The target was a DUF1311 domain-containing protein from Acinetobacter Taxon 24, possibly represented here by a single domain.

Target sequence: MKRTIQFSILCCLGLAVNSWAMGYSKDYEPCMKSAQSQIKEISACQKHESKVQNKRVKQNYKKKLSNTPSSEKQLVKQIQQDWLKQRDQVCGFEKNKFEQKNTTYTGCFLQLTMARADMLEYGLK

The site lay almost entirely on helices. Its nonpolar part included L75, I79, W83, V90, L112, M114, M119 and Y122, and polar or charged residues, among them K64, Q86, R87, Q111 and D118, were interspersed. M22, in a loop, lay at the edge.

The binder was a 63-residue minibinder. Helices 1 and 3 supplied nearly all of its contacts, and Y23 added one from a loop.

Starting design: MSQKEKFEKFFKQQLEMLVLEGYLTKEEAQEELDEFRRELSKNDNPADAYAAMMVKLLRKIKQ

This is the structural model for those sequences.
């Protein structure tokens, strides 16, 4: 009985797939599929998606500031500046590393940036 | 400081900000930190552990 419900999960997974894609742009999965196991192509996908997620961070931060009372804006700015510095320090950010198609760096940068964008998006409520 | 220690400190700081912003209680933040420490002990890639744990946390909060 419950296995029959699980075989119908494709409709439920369709809804859950929307949850799974919530962070990444629609271009990310096709890019990664095309890259297969090629490290330079994976890094290029991660670099491209990092630019998208960085824009999301900036947009969501701007909306958060606009919704923040004037007396609290400086704290919100300090938290964001600290996050930018910590991301770069943790990932070892240098602009040339971002261009070198290195998945250690581009993967770190993408994952931290997407998580921050999601956190800021949720906090807009 | 090791890379795992850097990510643990970073994750803890982000949880503290979530408490200040009202999305977590201190008790919930401590539970998430303990879970992250367990994930770090199992995972050789701290950035992957951080991202996975943050996505999981955001899904809980959005519900």
């Amino acid at each position: 009985m419950k296995r029959t419900i699980q075989f119908s999960i494709l409709c439920c997974l369709g809804l859950a797939v929307n949850s799974w894609a919530m962070g990444y742009s629609k271009d990310y999965e096709p890019c990664m599929k095309s890259a297969q196991s090629q490290i330079k192509e994976i890094s290029a996908c991660q670099k491209h998606e990092s630019k998208v997620q960085n824009k999301r961070v900036k947009q969501n931060y701007k909306k958060k500031l606009s919704n923040t009372p004037s007396s609290e804006k400086q704290l919100v700015k300090q938290i964001q500046q600290d996050w930018l510095k910590q991301r770069d320090q943790v990932c070892g950010f240098e602009k040339n590393k971002f261009e070198q198609k290195n998945t250690t760096y581009t993967g770190c940068f993408l994952q931290l940036t997407m998580a921050r964008a999601d956190m800021l998006e949720y906090g807009l409520k | 400081m090791s890379q795992k220690e850097k990510f643990e400190k970073f994750f803890k700081q982000q949880l503290e900000m979530l408490v200040l912003e009202g999305y977590l209680t201190k008790e919930e933040a401590q539970e998430e930190l303990d879970e992250f420490r367990r994930e770090l002990s199992k995972n050789d890639n701290p950035a992957d552990a951080y991202a996975a744990m943050m996505v999981k946390l955001l899904r809980k909060i959005k519900q």

In the starting model, the binder's F7 and F10 lay against V90, M17 met I79, and E21 formed a salt bridge with K64. On helix 3, Y50 met L112, L58 met D118 and M119, and K62 met Y122. No binding measurement supports anything below: structures and outcomes alike were computed. Each candidate was compared with the reference, meaning the best design so far.

### Candidate 1: K62L

The mutation K62L lay near the end of helix 3. The variant's affinity was predicted to fall below that of the reference, which was retained. K62 had rested against the target's Y122, whereas the model with L62 gave no reliable placement of the binder. Leucine removed a positive charge and added a nonpolar side chain, but the contacts did not show why this was unfavorable.

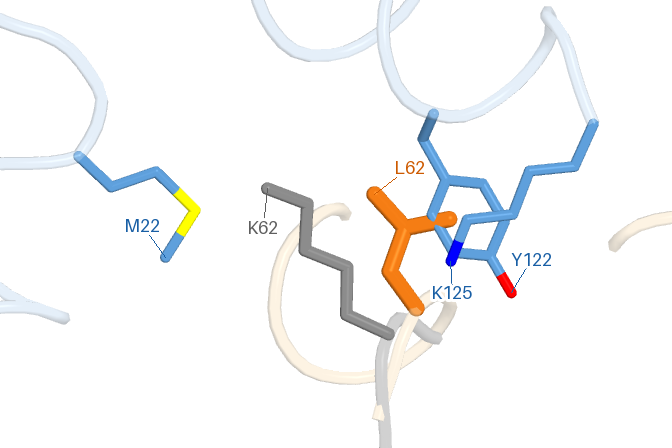
K62L, with the old side chain in gray, the new one in orange and target residues M22, Y122 and K125 in blue. Throughout, dashed lines are the polar contacts of just the one model drawn; the text follows the consensus of the predictions, so the two can differ.

### Candidate 2: A47E

The mutation A47E was on helix 3. With it, the complex was expected to be less stable, and the reference stood. A47 had made no lasting contact with the target, and the pose with E47 could not be trusted. A plausible reason is that glutamate was larger and charged, where alanine had been small and neutral.

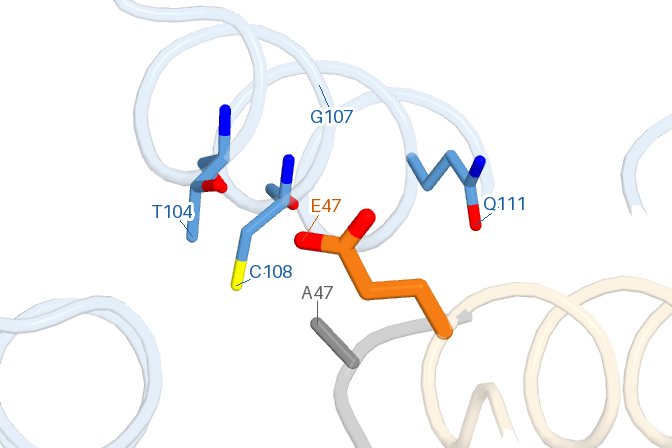
A47E beside target residues T104, G107, C108 and Q111.

### Candidate 3: E21V + A47L + A51K

This candidate combined E21V on helix 1 with A47L and A51K on helix 3. The binder was predicted to underperform the reference, which remained in place. E21 had formed the salt bridge with K64, A51 had touched Q111, and A47 had made no steady contact. None of the three replacements could be placed dependably. Valine cannot pair with a lysine's charge, which may have contributed, but the shares of the three mutations could not be separated.

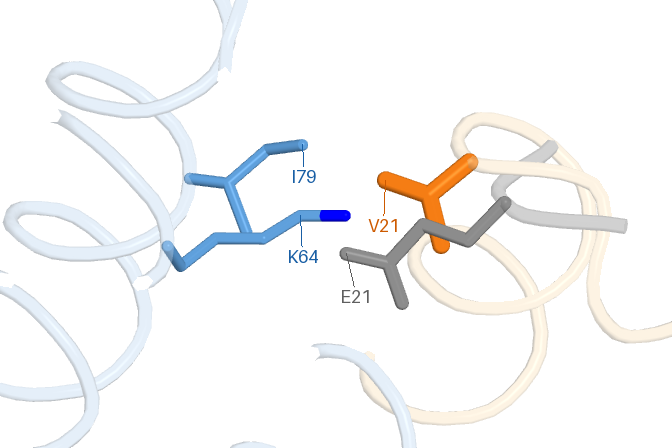
E21V beside target residues K64 and I79.

### Candidate 4: M17F

The mutation M17F was in the middle of helix 1. Set against the reference, its predicted binding was far superior, and F17 was carried forward. M17 had touched only I79, while F17 also reached D82, W83 and Q86. The larger aromatic side chain probably suited this partly nonpolar surface. The pose shifted as well: F7 gained C108 and F10 gained R87, while I61 lost its packing on Y122, so the benefit may not have been wholly local.

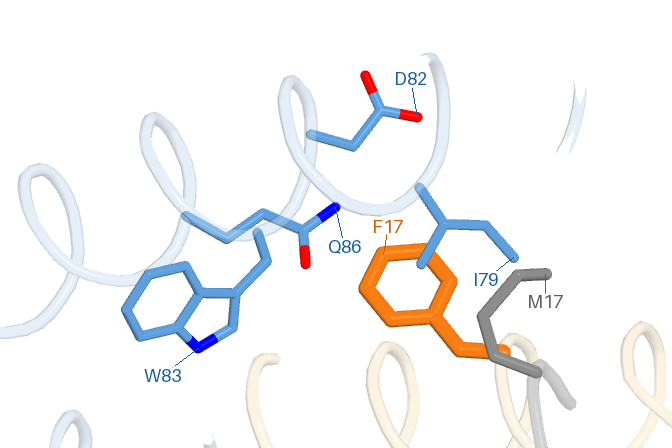
M17F beside target residues I79, D82, W83 and Q86.

### Candidate 5: F10H + E21Y

Both mutations, F10H and E21Y, fell on helix 1. The variant's affinity was predicted to drop far below that of the reference, which was kept. F10 had been surrounded by W83, Q86, R87, V90 and L112, and E21 had paired with K64 while touching I79. Neither new side chain had a dependable position. Histidine was more polar than phenylalanine and tyrosine lacked glutamate's negative charge; either change could have been harmful.

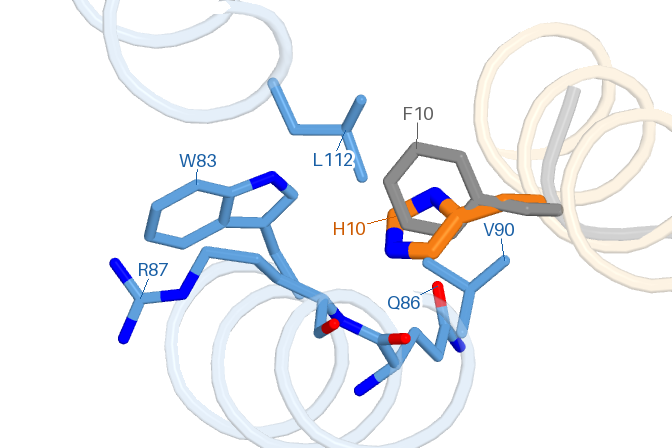
F10H beside target residues W83, Q86, R87, V90 and L112.

### Candidate 6: E21Q + K62S

Here E21Q on helix 1 was joined by K62S on helix 3. The complex was predicted to be much less stable, and the reference did not change. E21 had held K64 by a salt bridge and lain against I79; K62 had covered part of Y122. The new model was too uncertain to show replacement contacts. Glutamine was similar in size to glutamate but neutral, so the lost charge was a likely contributor, although K62S could also have mattered.

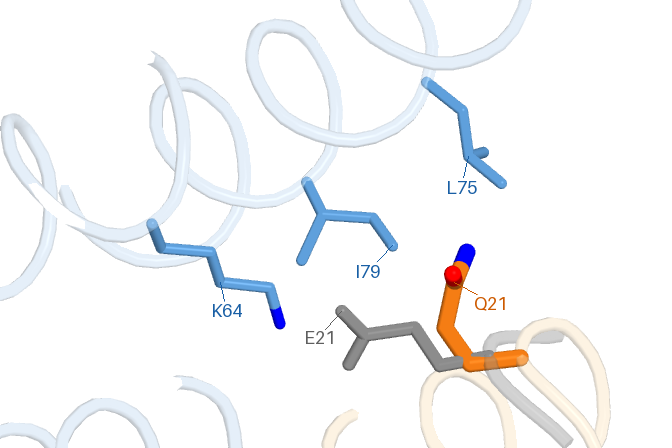
E21Q beside target residues K64, L75 and I79.

### Candidate 7: Y23F + L57I + R59E

This candidate combined Y23F in the loop after helix 1 with L57I and R59E on helix 3. The binder was predicted to outperform the reference, and all three mutations were carried forward. Direct contacts changed little: Y23 had lightly touched K64 and G123, and F23 kept only the latter. Residue 57 made no steady contact before or after, and R59's slight contact with S19 disappeared. Elsewhere, M54 gained packing on M119. The contacts did not reveal which mutation helped.

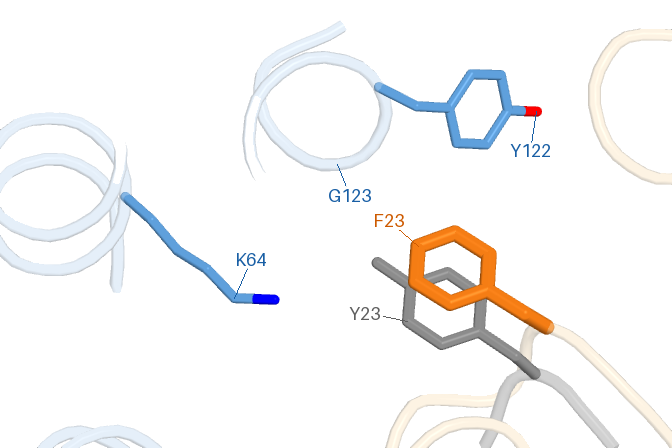
Y23F beside target residues K64, Y122 and G123.

### Candidate 8: F10L

The single mutation F10L returned to helix 1. Against the reference, its predicted binding was far inferior, and F10 was retained. The phenylalanine had packed on Q86, R87, V90 and L112; the leucine model offered no dependable pose. Since leucine was also nonpolar, the likely deficit was the size and aromatic surface of phenylalanine.

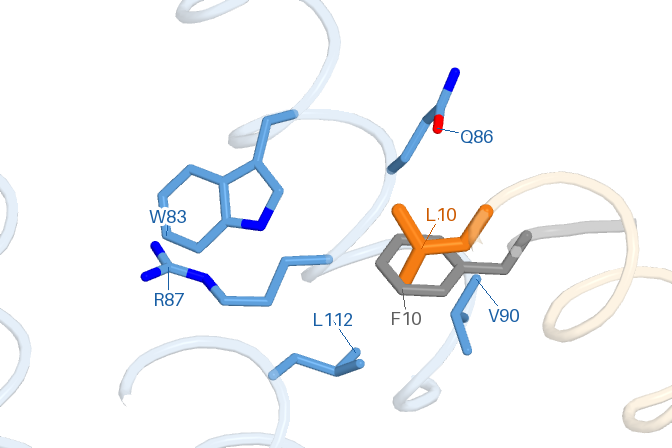
F10L beside target residues W83, Q86, R87, V90 and L112.

### Candidate 9: K42L + Y50K

K42L, on helix 2, was paired with Y50K on helix 3. The variant's affinity was predicted to lie far below that of the reference, which stood. K42 had made no steady target contact, but Y50 had packed on L112. Neither replacement was confidently placed. Lysine put a charge where an aromatic ring had met a nonpolar leucine, a probable cost, though the pair left K42L's share unknown.

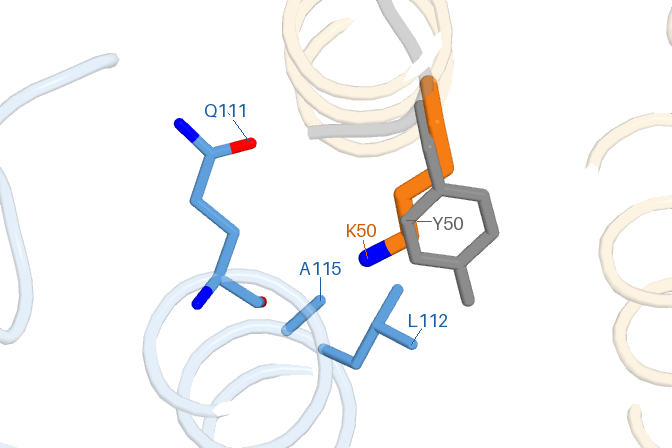
Y50K beside target residues Q111, L112 and A115.

### Candidate 10: E21A

E21A was made alone on helix 1. With alanine there, the complex was expected to be far less stable, and the reference was unchanged. E21 had combined a salt bridge to K64 with packing on I79, and the pose with A21 was not reliable. Alanine was smaller and uncharged, so it could supply neither the charge pairing nor the same reach.

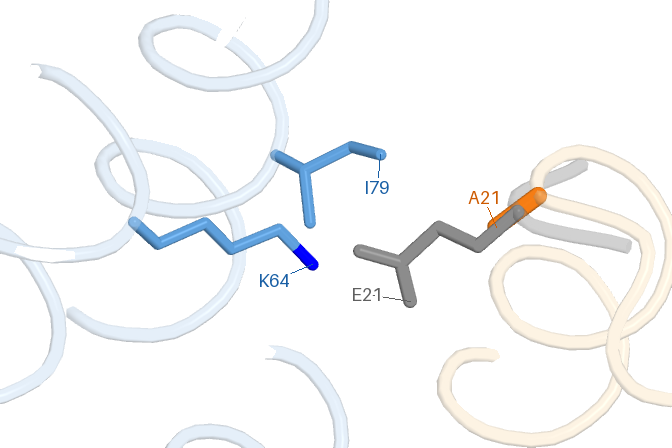
E21A beside target residues K64 and I79.

### Candidate 11: F17N

The mutation F17N revisited the middle of helix 1. The binder was predicted to outperform the reference, so N17 was carried forward. F17 had touched I79, D82, W83 and Q86, whereas N17 kept only I79. The pose shifted; I61 gained M119, while L18 and M54 lost it. The contacts did not explain the gain. Asparagine was smaller and more polar, and this result suggested that a broad aromatic contact was not essential at position 17.

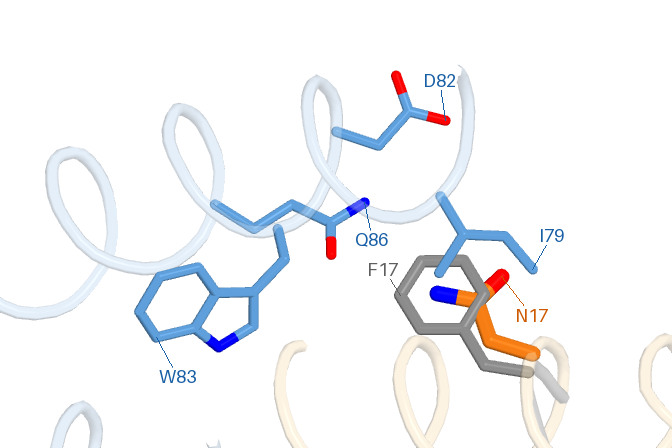
F17N beside target residues I79, D82, W83 and Q86.

### Candidate 12: E39W + Y50A + E59L

E39W on helix 2 was combined with Y50A and E59L on helix 3. In the comparison, predicted binding was far inferior to that of the reference, which was kept. Y50 had packed on L112, and A50 scarcely reached it. Positions 39 and 59 made no steady contact in either model. The pose shifted, costing F10 its contact with R87 and M54 its contact with A115, though L18 regained M119. Alanine's small size probably weakened the contact at position 50, but the mutations were not separated.

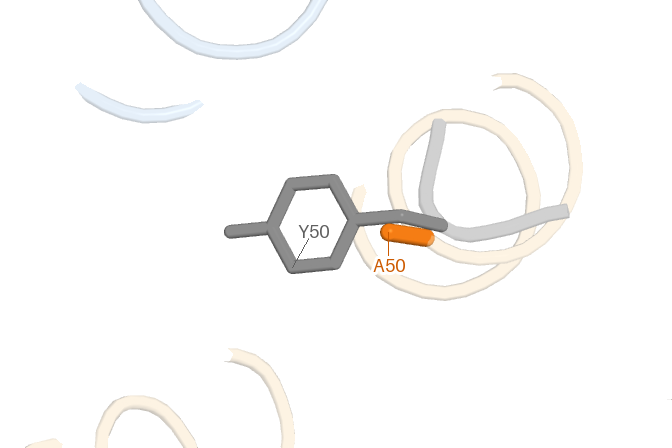
Y50A, with the old binder laid onto the new pose and no target residue close enough to be drawn.

### Candidate 13: A51P

A51P changed one position within helix 3. The variant's affinity was predicted to be lower than that of the reference, and A51 was retained. Contact at the site actually widened, from Q111 alone to M22, Q111 and M114. Yet D48 lost its hydrogen bond to Q111, and F10 lost R87. Proline generally fits poorly inside a helix, which may have outweighed the additional packing.

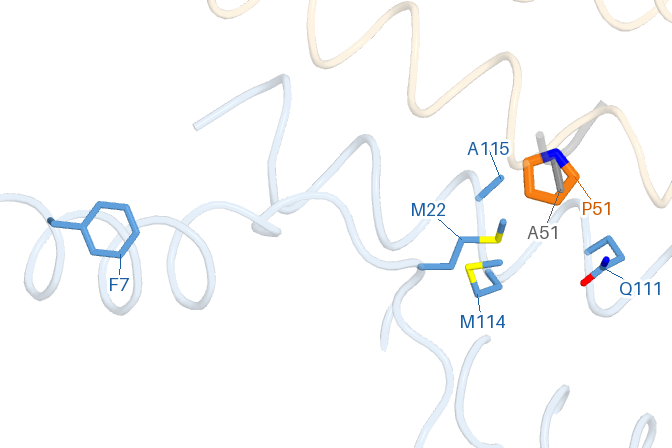
A51P beside the target's F7, M22, Q111, M114 and A115.

### Candidate 14: Y50W

Y50W exchanged one aromatic residue for another on helix 3. The complex was predicted to be about as stable as before, so the reference was not replaced. Y50 had packed on L112; W50 met Q86, V90 and L112 in a different pose. The larger ring gained neighbors without a predicted gain in binding, perhaps because both residues supplied the aromatic surface needed there.

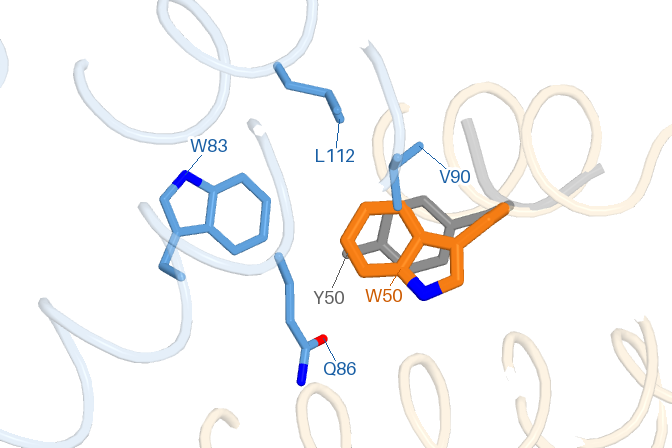
Y50W beside target residues W83, Q86, V90 and L112, with the old binder laid onto the new pose.

### Candidate 15: E21M

E21M was tested alone on helix 1. The binder was predicted to underperform the reference by a wide margin, and E21 stayed. M21 still packed on I79, but the salt bridge with K64 was gone and the pose shifted. Because the nonpolar contact survived, the missing negative charge was the likeliest reason for the decline.

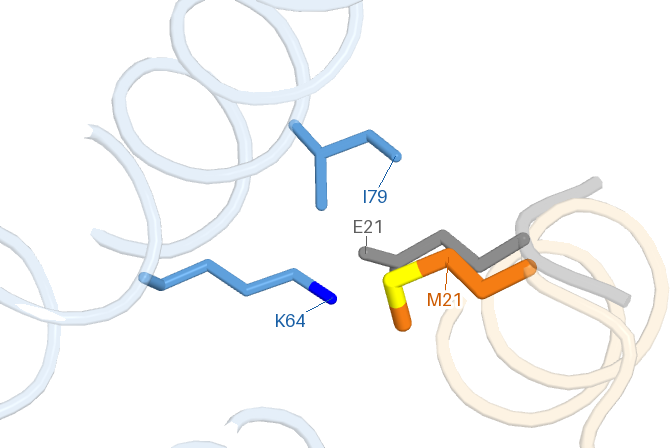
E21M beside target residues K64 and I79.

### Candidate 16: E21M + K62N

The same E21M was joined by K62N on helix 3. Against the reference, predicted binding was again far inferior, and neither mutation was kept. M21 retained I79 without the salt bridge to K64, while N62, like K62, packed on Y122. I61 lost its contact with M119. The absent charge at position 21 again offered a likely reason; the effect of K62N alone remained unknown.

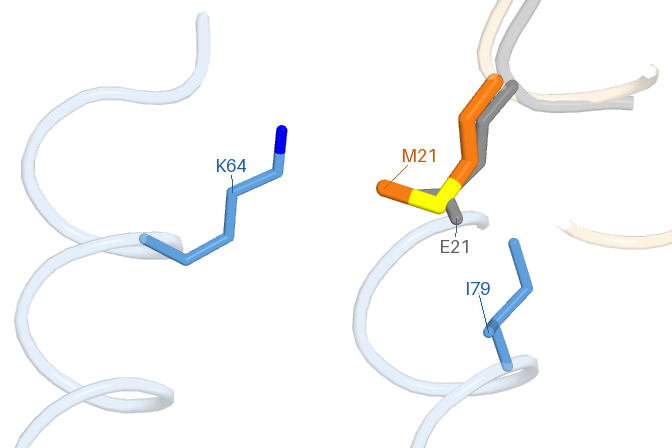
E21M, from the candidate that also carried K62N, beside target residues K64 and I79.

### Candidate 17: Q3N + L58A

Q3N, near the start of helix 1, accompanied L58A on helix 3. The variant's affinity was predicted to exceed that of the reference, and both mutations were carried forward. Q3 had only grazed V90, and N3 made no steady contact. L58 had packed on D118, M119 and Y122; the smaller A58 kept the last two. Elsewhere, L18 regained M119 and V55 gained M114 and D118, while F7 lost L112 and M54 lost A115. A smaller residue at position 58 may have allowed closer packing nearby, but Q3N's share was not isolated.

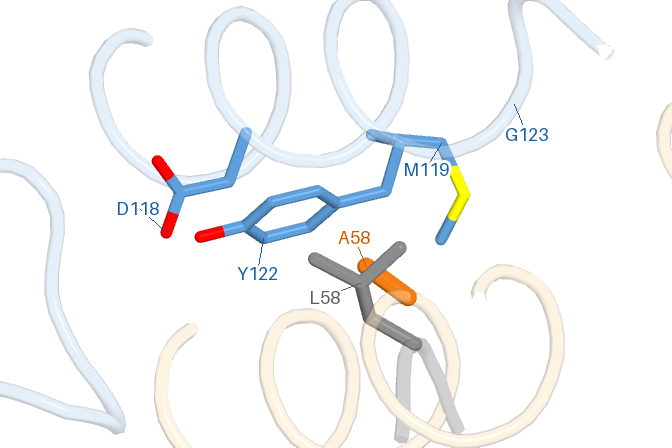
L58A beside target residues D118, M119, Y122 and G123.

### Candidate 18: Q14M + L18K

Q14M and L18K lay close together on helix 1. With both, the complex was predicted to be far less stable, and the reference was retained. Q14 had formed a hydrogen bond with Q86, and L18 had packed on M119; neither new side chain was placed reliably. Methionine could not readily replace the hydrogen bond, and lysine brought charge to a nonpolar contact. Either could have contributed.

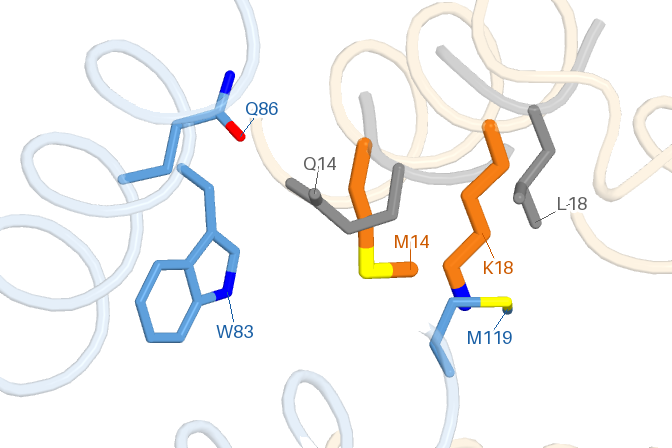
Q14M and L18K beside target residues W83, Q86 and M119.

### The resulting design

The best design was the one reached with Q3N + L58A. Relative to the start it carried Q3N, M17N, Y23F, L57I, L58A and R59E, and its predicted binding was far better, with a confidently modelled interface.

Final design: MSNKEKFEKFFKQQLENLVLEGFLTKEEAQEELDEFRRELSKNDNPADAYAAMMVKIAEKIKQ

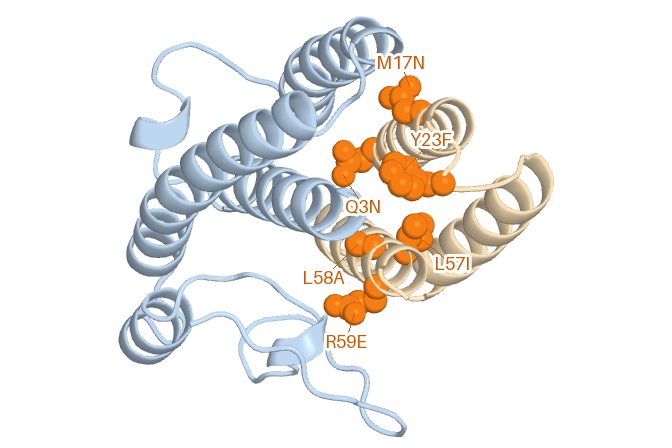
The whole final complex, with the target in pale blue, the binder in pale orange and the side chains that differ from the start shown as orange spheres.

### What this target wants from a binder

The predictions favored two anchors on helix 1. Position 10 needed a large, nonpolar aromatic side chain against W83, Q86, R87, V90 and L112: leucine alone was much worse, and histidine failed in a pair. Position 21 needed glutamate, which paired with K64 and touched I79. Alanine and methionine each failed alone, and valine, tyrosine and glutamine failed in combinations.

On helix 3, position 50 favored an aromatic residue facing L112. Tyrosine and tryptophan were predicted to be equivalent, while lysine and alanine appeared only in weaker combinations. Small alanines were favored at positions 47 and 51, near Q111; glutamate at 47 and proline at 51 were each unfavorable alone. Lysine at 62 was preferred to leucine against Y122, while serine and asparagine were never tested there alone.

Position 17 was more tolerant: phenylalanine improved on methionine, and asparagine improved on phenylalanine despite touching less. Alanine at 58 was compatible with better predicted binding, but its own effect was not separated from Q3N. Keeping Q14 near Q86 and L18 against M119 also seemed prudent, although their replacements were tested only together.

The predictions therefore advised against removing the negative charge opposite K64, shrinking the aromatic residue at position 10, or placing proline within helix 3. They also cautioned against judging a mutation by its number of contacts: A51P gained neighbors and was predicted to bind less well, while F17N lost them and was predicted to bind better.